Biochemist: The starting design is a 63-residue minibinder against the sorbose-specific EIIB component of a PTS system from the Terrabacteria group.

The target sequence is: MSVVMARIDNRLLHGIIVTQWAPVSGATRVMVIDDKVAGDEVLKSTMRMARPAGMAVSIISEETALKNFAAGKYDREKVFVIAKEPETMLHLVESGIELPSLIVGGSLVKEGGVQLTQRAYASAENVQSYKALIAHGVKVTAQFVPADKPVSVADLI

The starting binder is: DDNLVYSESKYSEDGKIKLSVGLYKKSKEDVVKIYDENGKIIFEVKKKGISIKMAKKIFNLFL

Folding the sequences together gives this model.
Amino acid sequence: MSVVMARIDNRLLHGIIVTQWAPVSGATRVMVIDDKVAGDEVLKSTMRMARPAGMAVSIISEETALKNFAAGKYDREKVFVIAKEPETMLHLVESGIELPSLIVGGSLVKEGGVQLTQRAYASAENVQSYKALIAHGVKVTAQFVPADKPVSVADLI
Amino acid sequence: DDNLVYSESKYSEDGKIKLSVGLYKKSKEDVVKIYDENGKIIFEVKKKGISIKMAKKIFNLFL
């Protein structure tokens, strides 16, 4: 099993990841899965400058992530996966990647959705993806920083 | 100091944390440092050719 932490964060790799989450993750690699950033060399270059000390950084598309995991590229690594949407995490799980837990950290306000925390919302589509992840055995919690008490997303949706 | 070419202080979006950034232009590499309210370095990156515009983008990732 290569994934040791997974997080939903609309800002992807940013300050609290570098200063708070990466240090407690136990990971050797932080992996941002986002098609837009992976395809934009300016965004990618800027985000890479925020690499956590002592960790490798991947900023890749979903397609590339699925291919690399299937090829066993990360079998000897401990990976912290970050994506904007739970659908990305569901696609990883459906492809056979083991994901024991998922932290919902931050998202944009979504009309007609469920508020999970002050910083995290779930659209109706997101709720279905979280339910599917839970049905796969993924423990889904909401938490912005490690000092916050985690809240079970199953209790909120 | 003499290598410091840009600095700025900003509160986080919620107003709770004041952070500072400094860009230092050195002979071999440029350095961006981000400091907490107590002056402790919480992040540092070294690379050749860091512009003030890039230093501002890096700082924004922490706000």

How does it sit?

Structural biologist: Its fourth strand and its helix cover a largely nonpolar, helical patch of the target: Gly15, Val18, Thr19, Thr46, Met49 and Ala50. The binder's C-terminal backbone hydrogen-bonds to target Arg11, and one of its loops reaches target Arg119. All structures and binding outcomes here are computed predictions, not measurements.

Biochemist: Each step is compared with the best design so far, the reference. First comes phenylalanine 62 to glutamine, in the binder's helix, where the ring rests on target Gly15, Val18 and Thr19. Does binding get worse or better?

Structural biologist: Far worse, the prediction says. No reliable bound arrangement emerges, probably because a polar amide cannot replace the ring's broad hydrophobic surface.

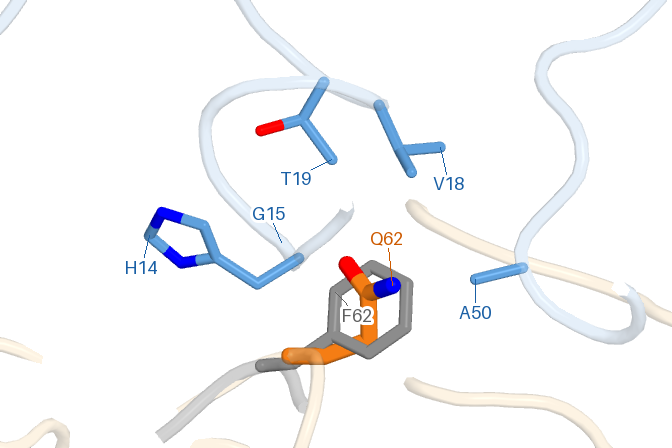
Phenylalanine 62 to glutamine, overlaid on the reference pose, with the old side chain gray, the new orange, and target His14, Gly15, Val18, Thr19 and Ala50 blue. In every panel, a dashed line is a polar contact in that particular model; the discussion ignores those that don't recur across predictions.

Biochemist: Met54, also in the binder's helix, touches target Thr46. Does methionine 54 to lysine weaken the interaction?

Structural biologist: Yes, it is predicted to weaken greatly, and the binder's placement becomes uncertain. A charge may be costly to bury there.

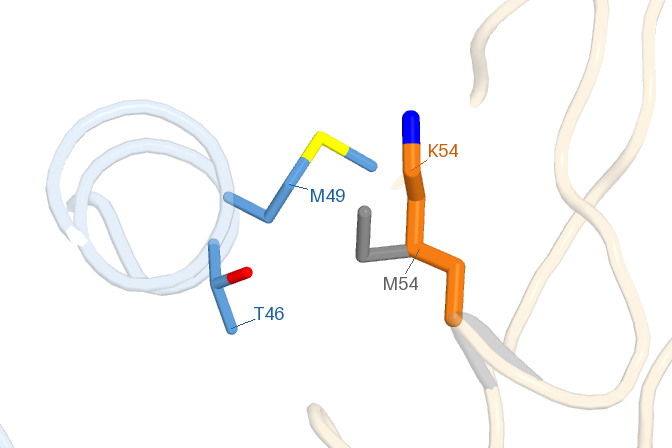
Methionine 54 to lysine, overlaid on the reference pose, with target Thr46 and Met49.

Biochemist: On the binder's fourth strand, Phe43 lies against target Val18 and Ala50. Which way does phenylalanine 43 to leucine shift affinity?

Structural biologist: Sharply downward, as modelled, with no convincing complex. Leucine is still hydrophobic, so a flat ring may be what matters.

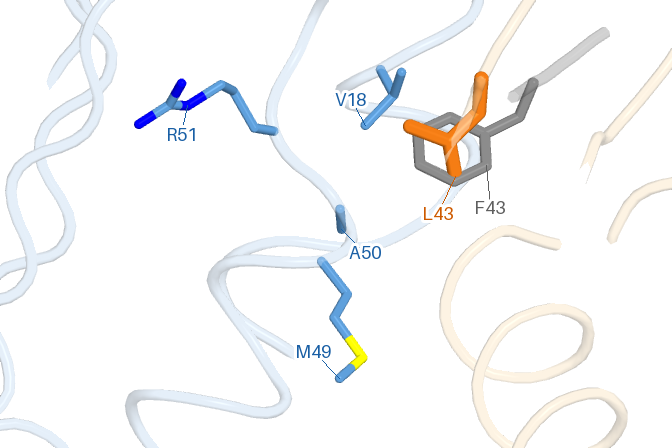
Phenylalanine 43 to leucine, with target Val18, Met49, Ala50 and Arg51.

Biochemist: Back beside target Thr46, is binding worse or better with methionine 54 to glutamine?

Structural biologist: Worse is the expectation, and the docking is doubtful. Even uncharged polarity seems to suit this spot less than methionine does.

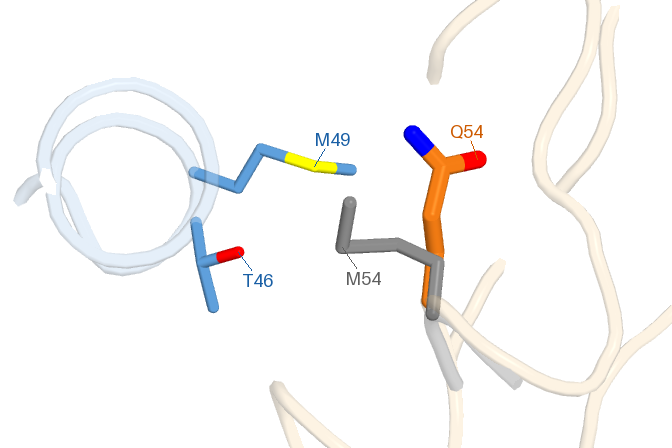
Methionine 54 to glutamine, near target Thr46 and Met49.

Biochemist: In the binder's helix, Leu61 hydrogen-bonds through its backbone to target Arg11 and Gly15. Does leucine 61 to valine weaken the interaction?

Structural biologist: Yes, the computed interaction weakens, leaving no dependable pose. Shorter, beta-branched valine is less comfortable in helices and may misalign that backbone.

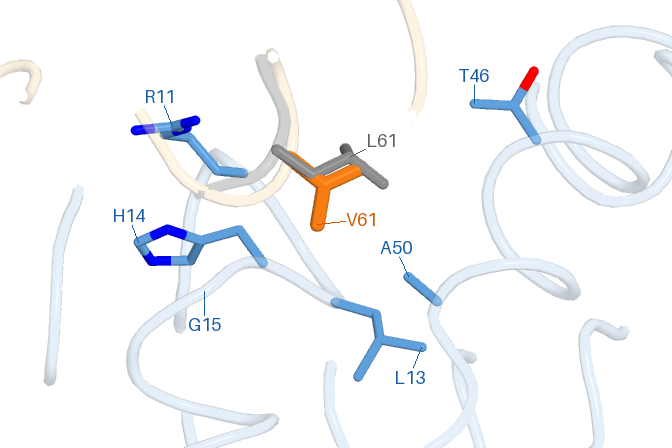
Leucine 61 to valine, with target Arg11, His14, Gly15 and Thr46.

Biochemist: Binder Asp14, in a loop, forms a salt bridge with target Arg119. Where does aspartate 14 to asparagine move affinity?

Structural biologist: In neither direction; predicted affinity is about the same. Asparagine only grazes that arginine, suggesting the bridge contributes little.

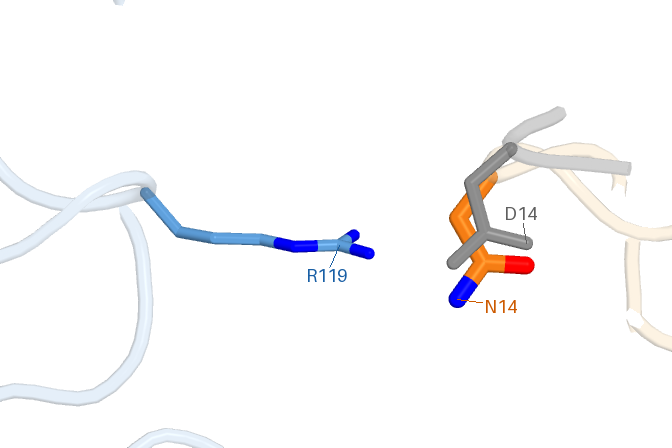
Aspartate 14 to asparagine, with target Arg119.

Biochemist: Lys47, on the binder's fourth strand, leans on target Met49. Is lysine 47 to tryptophan worse or better for binding?

Structural biologist: Worse, by prediction. The binder finds no clear seat, perhaps because the rigid indole fits poorly where a flexible chain lay.

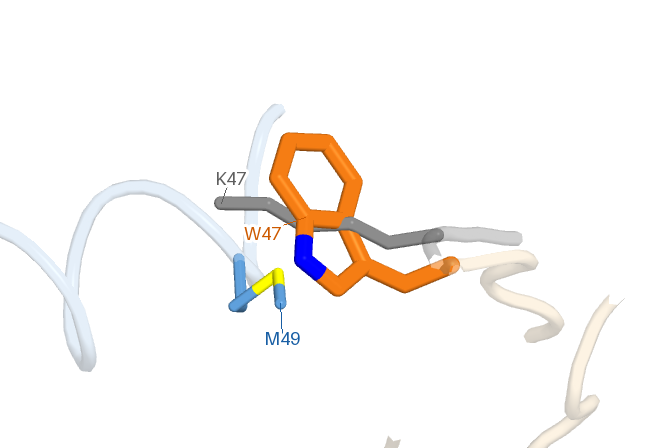
Lysine 47 to tryptophan, with target Met49.

Biochemist: Returning to the bridge with target Arg119, does aspartate 14 to glycine weaken the interaction?

Structural biologist: No, the modelled interaction is essentially unaffected. Glycine makes no lasting target contact, so the bridge again looks dispensable. The starting design remains the reference.

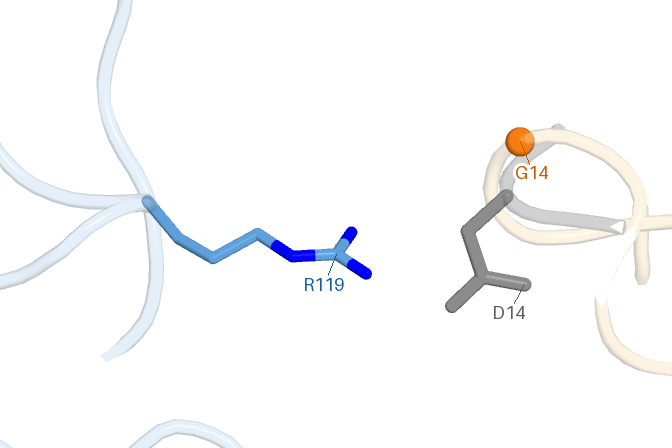
Aspartate 14 to glycine, with target Arg119.

Biochemist: Predict the shift in affinity for phenylalanine 62 to asparagine, at the ring covering target Gly15, Val18 and Thr19.

Structural biologist: Downward; a large drop is expected, with no trustworthy pose. Like glutamine, asparagine is probably too small and polar for this patch.

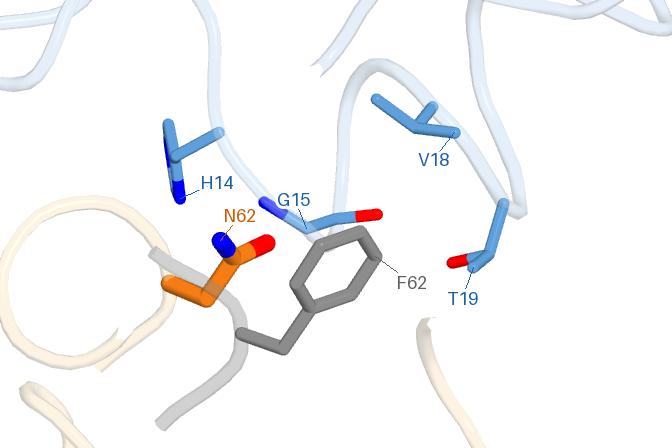
Phenylalanine 62 to asparagine, with target His14, Gly15, Val18 and Thr19.

Biochemist: Where the binder's backbone holds target Arg11 and Gly15, does leucine 61 to glutamine make binding worse or better?

Structural biologist: Much worse, as computed, and the complex is poorly defined. Glutamine offers the same backbone groups, so leucine's hydrophobic side chain apparently matters too.

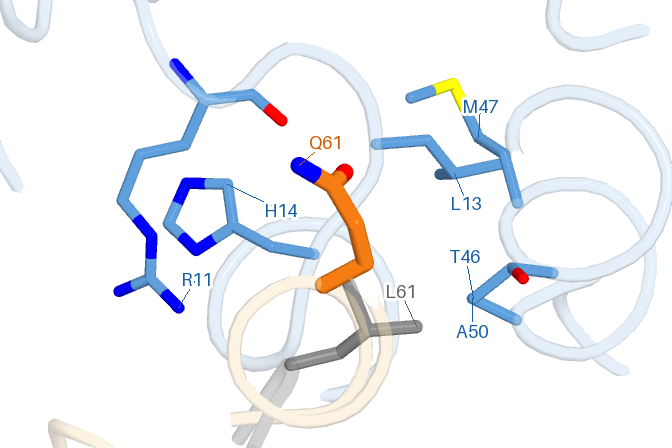
Leucine 61 to glutamine, with target Arg11, Leu13, His14 and Thr46.

Biochemist: At the strand position facing target Val18 and Ala50, does phenylalanine 43 to histidine weaken the interaction?

Structural biologist: No, it is predicted to tighten, and this becomes the reference. His43 keeps both contacts and adds a hydrogen bond to the backbone of target Met49, though binder Ile50 and Met54 let go of target Met49 and Thr46, respectively. Unlike leucine, histidine preserves a flat ring, and its polar nitrogen plausibly supplies the gain.

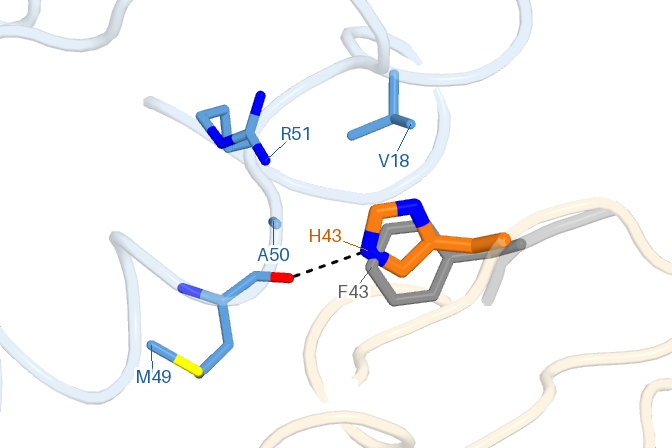
Phenylalanine 43 to histidine, with target Val18, Met49, Ala50 and Arg51.

Biochemist: Lys57, in the binder's helix, rests against target Thr46. Which way does lysine 57 to alanine shift affinity?

Structural biologist: Upward, as modelled, so Ala57 joins His43 in the reference. Alanine hardly reaches that threonine, so contacts don't explain the gain. It may stabilize the helix or remove an awkward charge.

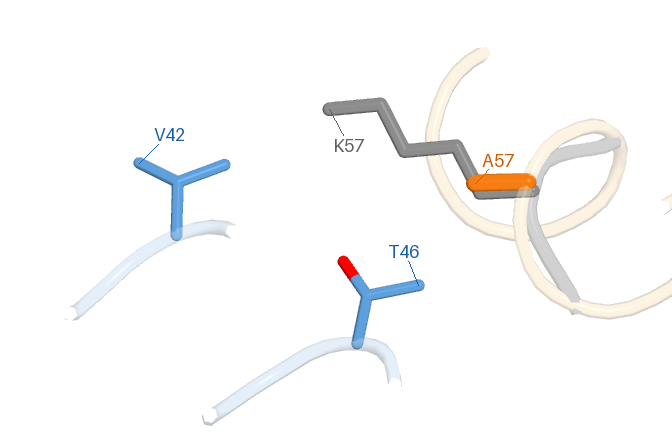
Lysine 57 to alanine, with target Val42 and Thr46.

Biochemist: Binder Phe62 now sits on target Gly15 and Val18. Is binding worse or better with phenylalanine 62 to leucine?

Structural biologist: Far worse in the prediction. Leucine meets target Val18 and Ala50 but leaves Gly15, and binder Asp14 loses its salt bridge. Given both amide results too, the site seems to need aromatic shape as well as hydrophobicity.

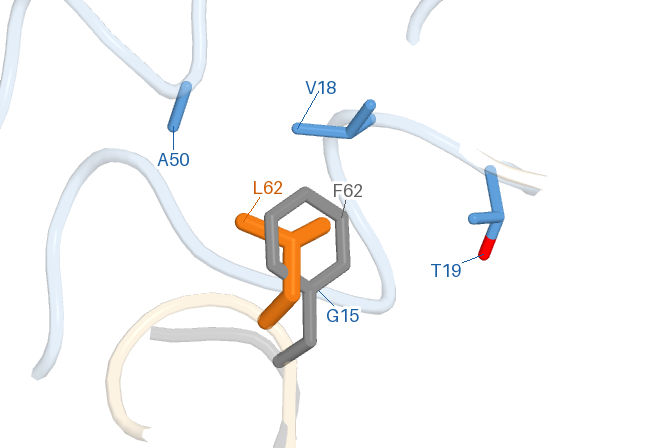
Phenylalanine 62 to leucine, with target Gly15, Val18, Thr19 and Ala50.

Biochemist: Val45, on the binder's fourth strand, contacts target Met49. Does valine 45 to leucine weaken the interaction?

Structural biologist: Yes, it is expected to weaken. Leucine still touches that methionine, but binder Lys47 no longer does. Compact, beta-branched valine may suit the strand and the available space better.

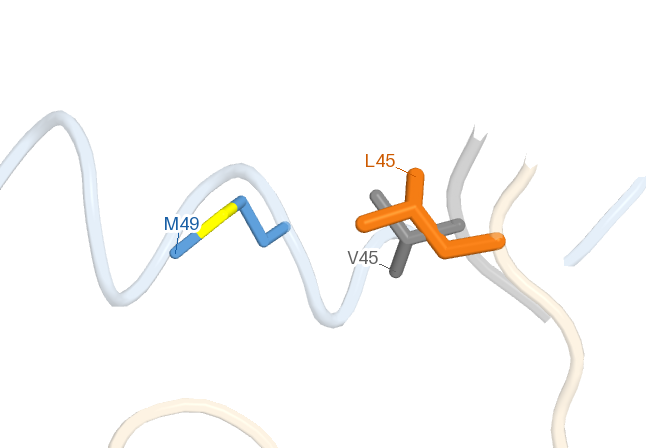
Valine 45 to leucine, with target Met49.

Biochemist: Binder Leu61 now nestles against target Thr46 while keeping its backbone bond to target Gly15. Where does leucine 61 to lysine take affinity?

Structural biologist: Steeply downward, by computation, with no credible docking. Alongside valine and glutamine, this suggests a need for a nonpolar side chain with leucine's reach.

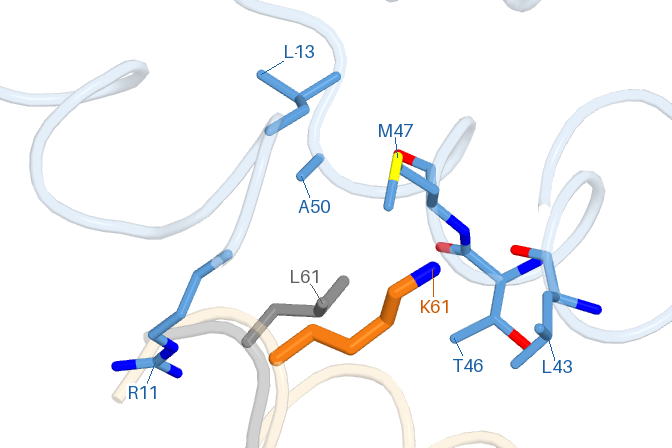
Leucine 61 to lysine, overlaid on the reference pose, with target Arg11, Leu13, Thr46 and Met47.

Biochemist: The binder's terminal Leu63 only brushes target Arg11. Does leucine 63 to phenylalanine make binding worse or better?

Structural biologist: Much worse, as predicted. Phe63 makes a backbone hydrogen bond to that arginine, while binder Asp14 loses its bridge to target Arg119. That bridge looked dispensable earlier, so the contacts leave this result unexplained.

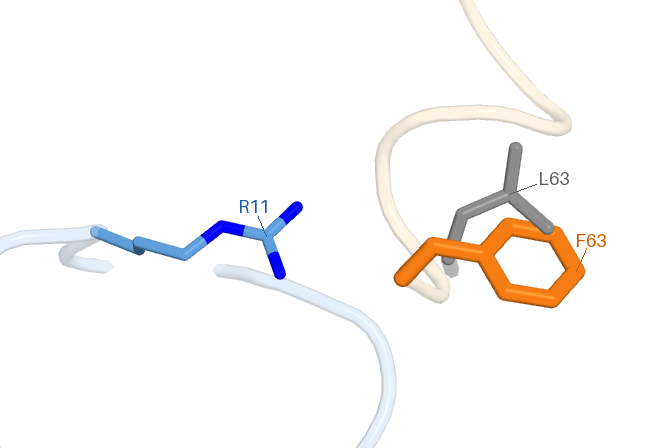
Leucine 63 to phenylalanine, with target Arg11.

Biochemist: Ile58, in the binder's helix, presses on target Met49. Does isoleucine 58 to leucine weaken the interaction?

Structural biologist: No, the modelled interaction tightens greatly, and the substitution is kept. Leu58 reaches both Met49 and Ala50 of the target, although binder Lys47 loses its contact with that methionine. Moving the branch outward probably improves the fit and favors the helix.

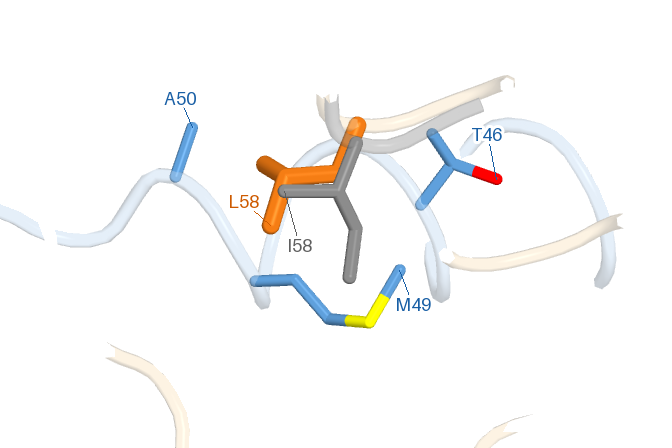
Isoleucine 58 to leucine, with target Thr46, Met49 and Ala50.

Biochemist: Which design is best overall?

Structural biologist: The one combining phenylalanine 43 to histidine, lysine 57 to alanine and isoleucine 58 to leucine. It is predicted to bind far better than the start, with a confidently modelled interface.

Its sequence is: DDNLVYSESKYSEDGKIKLSVGLYKKSKEDVVKIYDENGKIIHEVKKKGISIKMAKALFNLFL

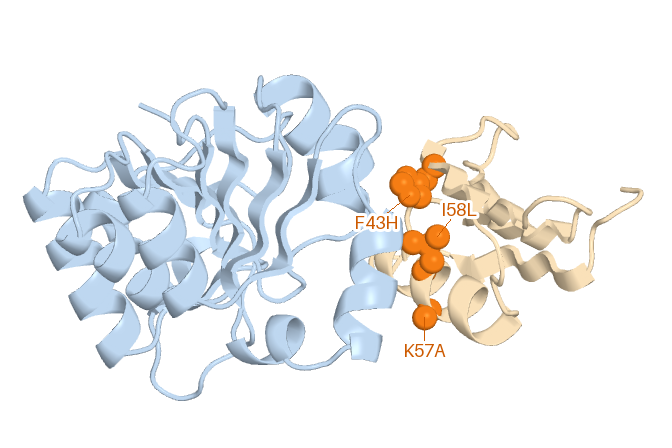
The final complex, with the target pale blue, the binder pale orange and side chains differing from the start as orange spheres.

Biochemist: So what does this target want from a binder?

Structural biologist: The predictions favor closely fitted, mostly nonpolar coverage of its helical patch. On the binder's helix, that means aromatic Phe62 over target Gly15, Val18 and Thr19, Leu58 against target Met49 and Ala50, nonpolar Met54 beside target Met49, and a small alanine at 57. Binder Leu61 lies against target His14 and Thr46 while its backbone bonds to target Arg11 and Gly15. On the binder's strand, they favor compact Val45 and a ring at 43, preferably histidine, which can hydrogen-bond to the backbone of target Met49.

The salt bridge to target Arg119 appears optional. The predictions argue against polar or charged replacements at binder positions 54, 61 and 62, and against extra bulk at 45, 47 and 63. Hydrophobicity alone is a poor guide: leucine is favored at 58 and 61 but disfavored at 43, 45 and 62, so each side chain's shape has to match its site.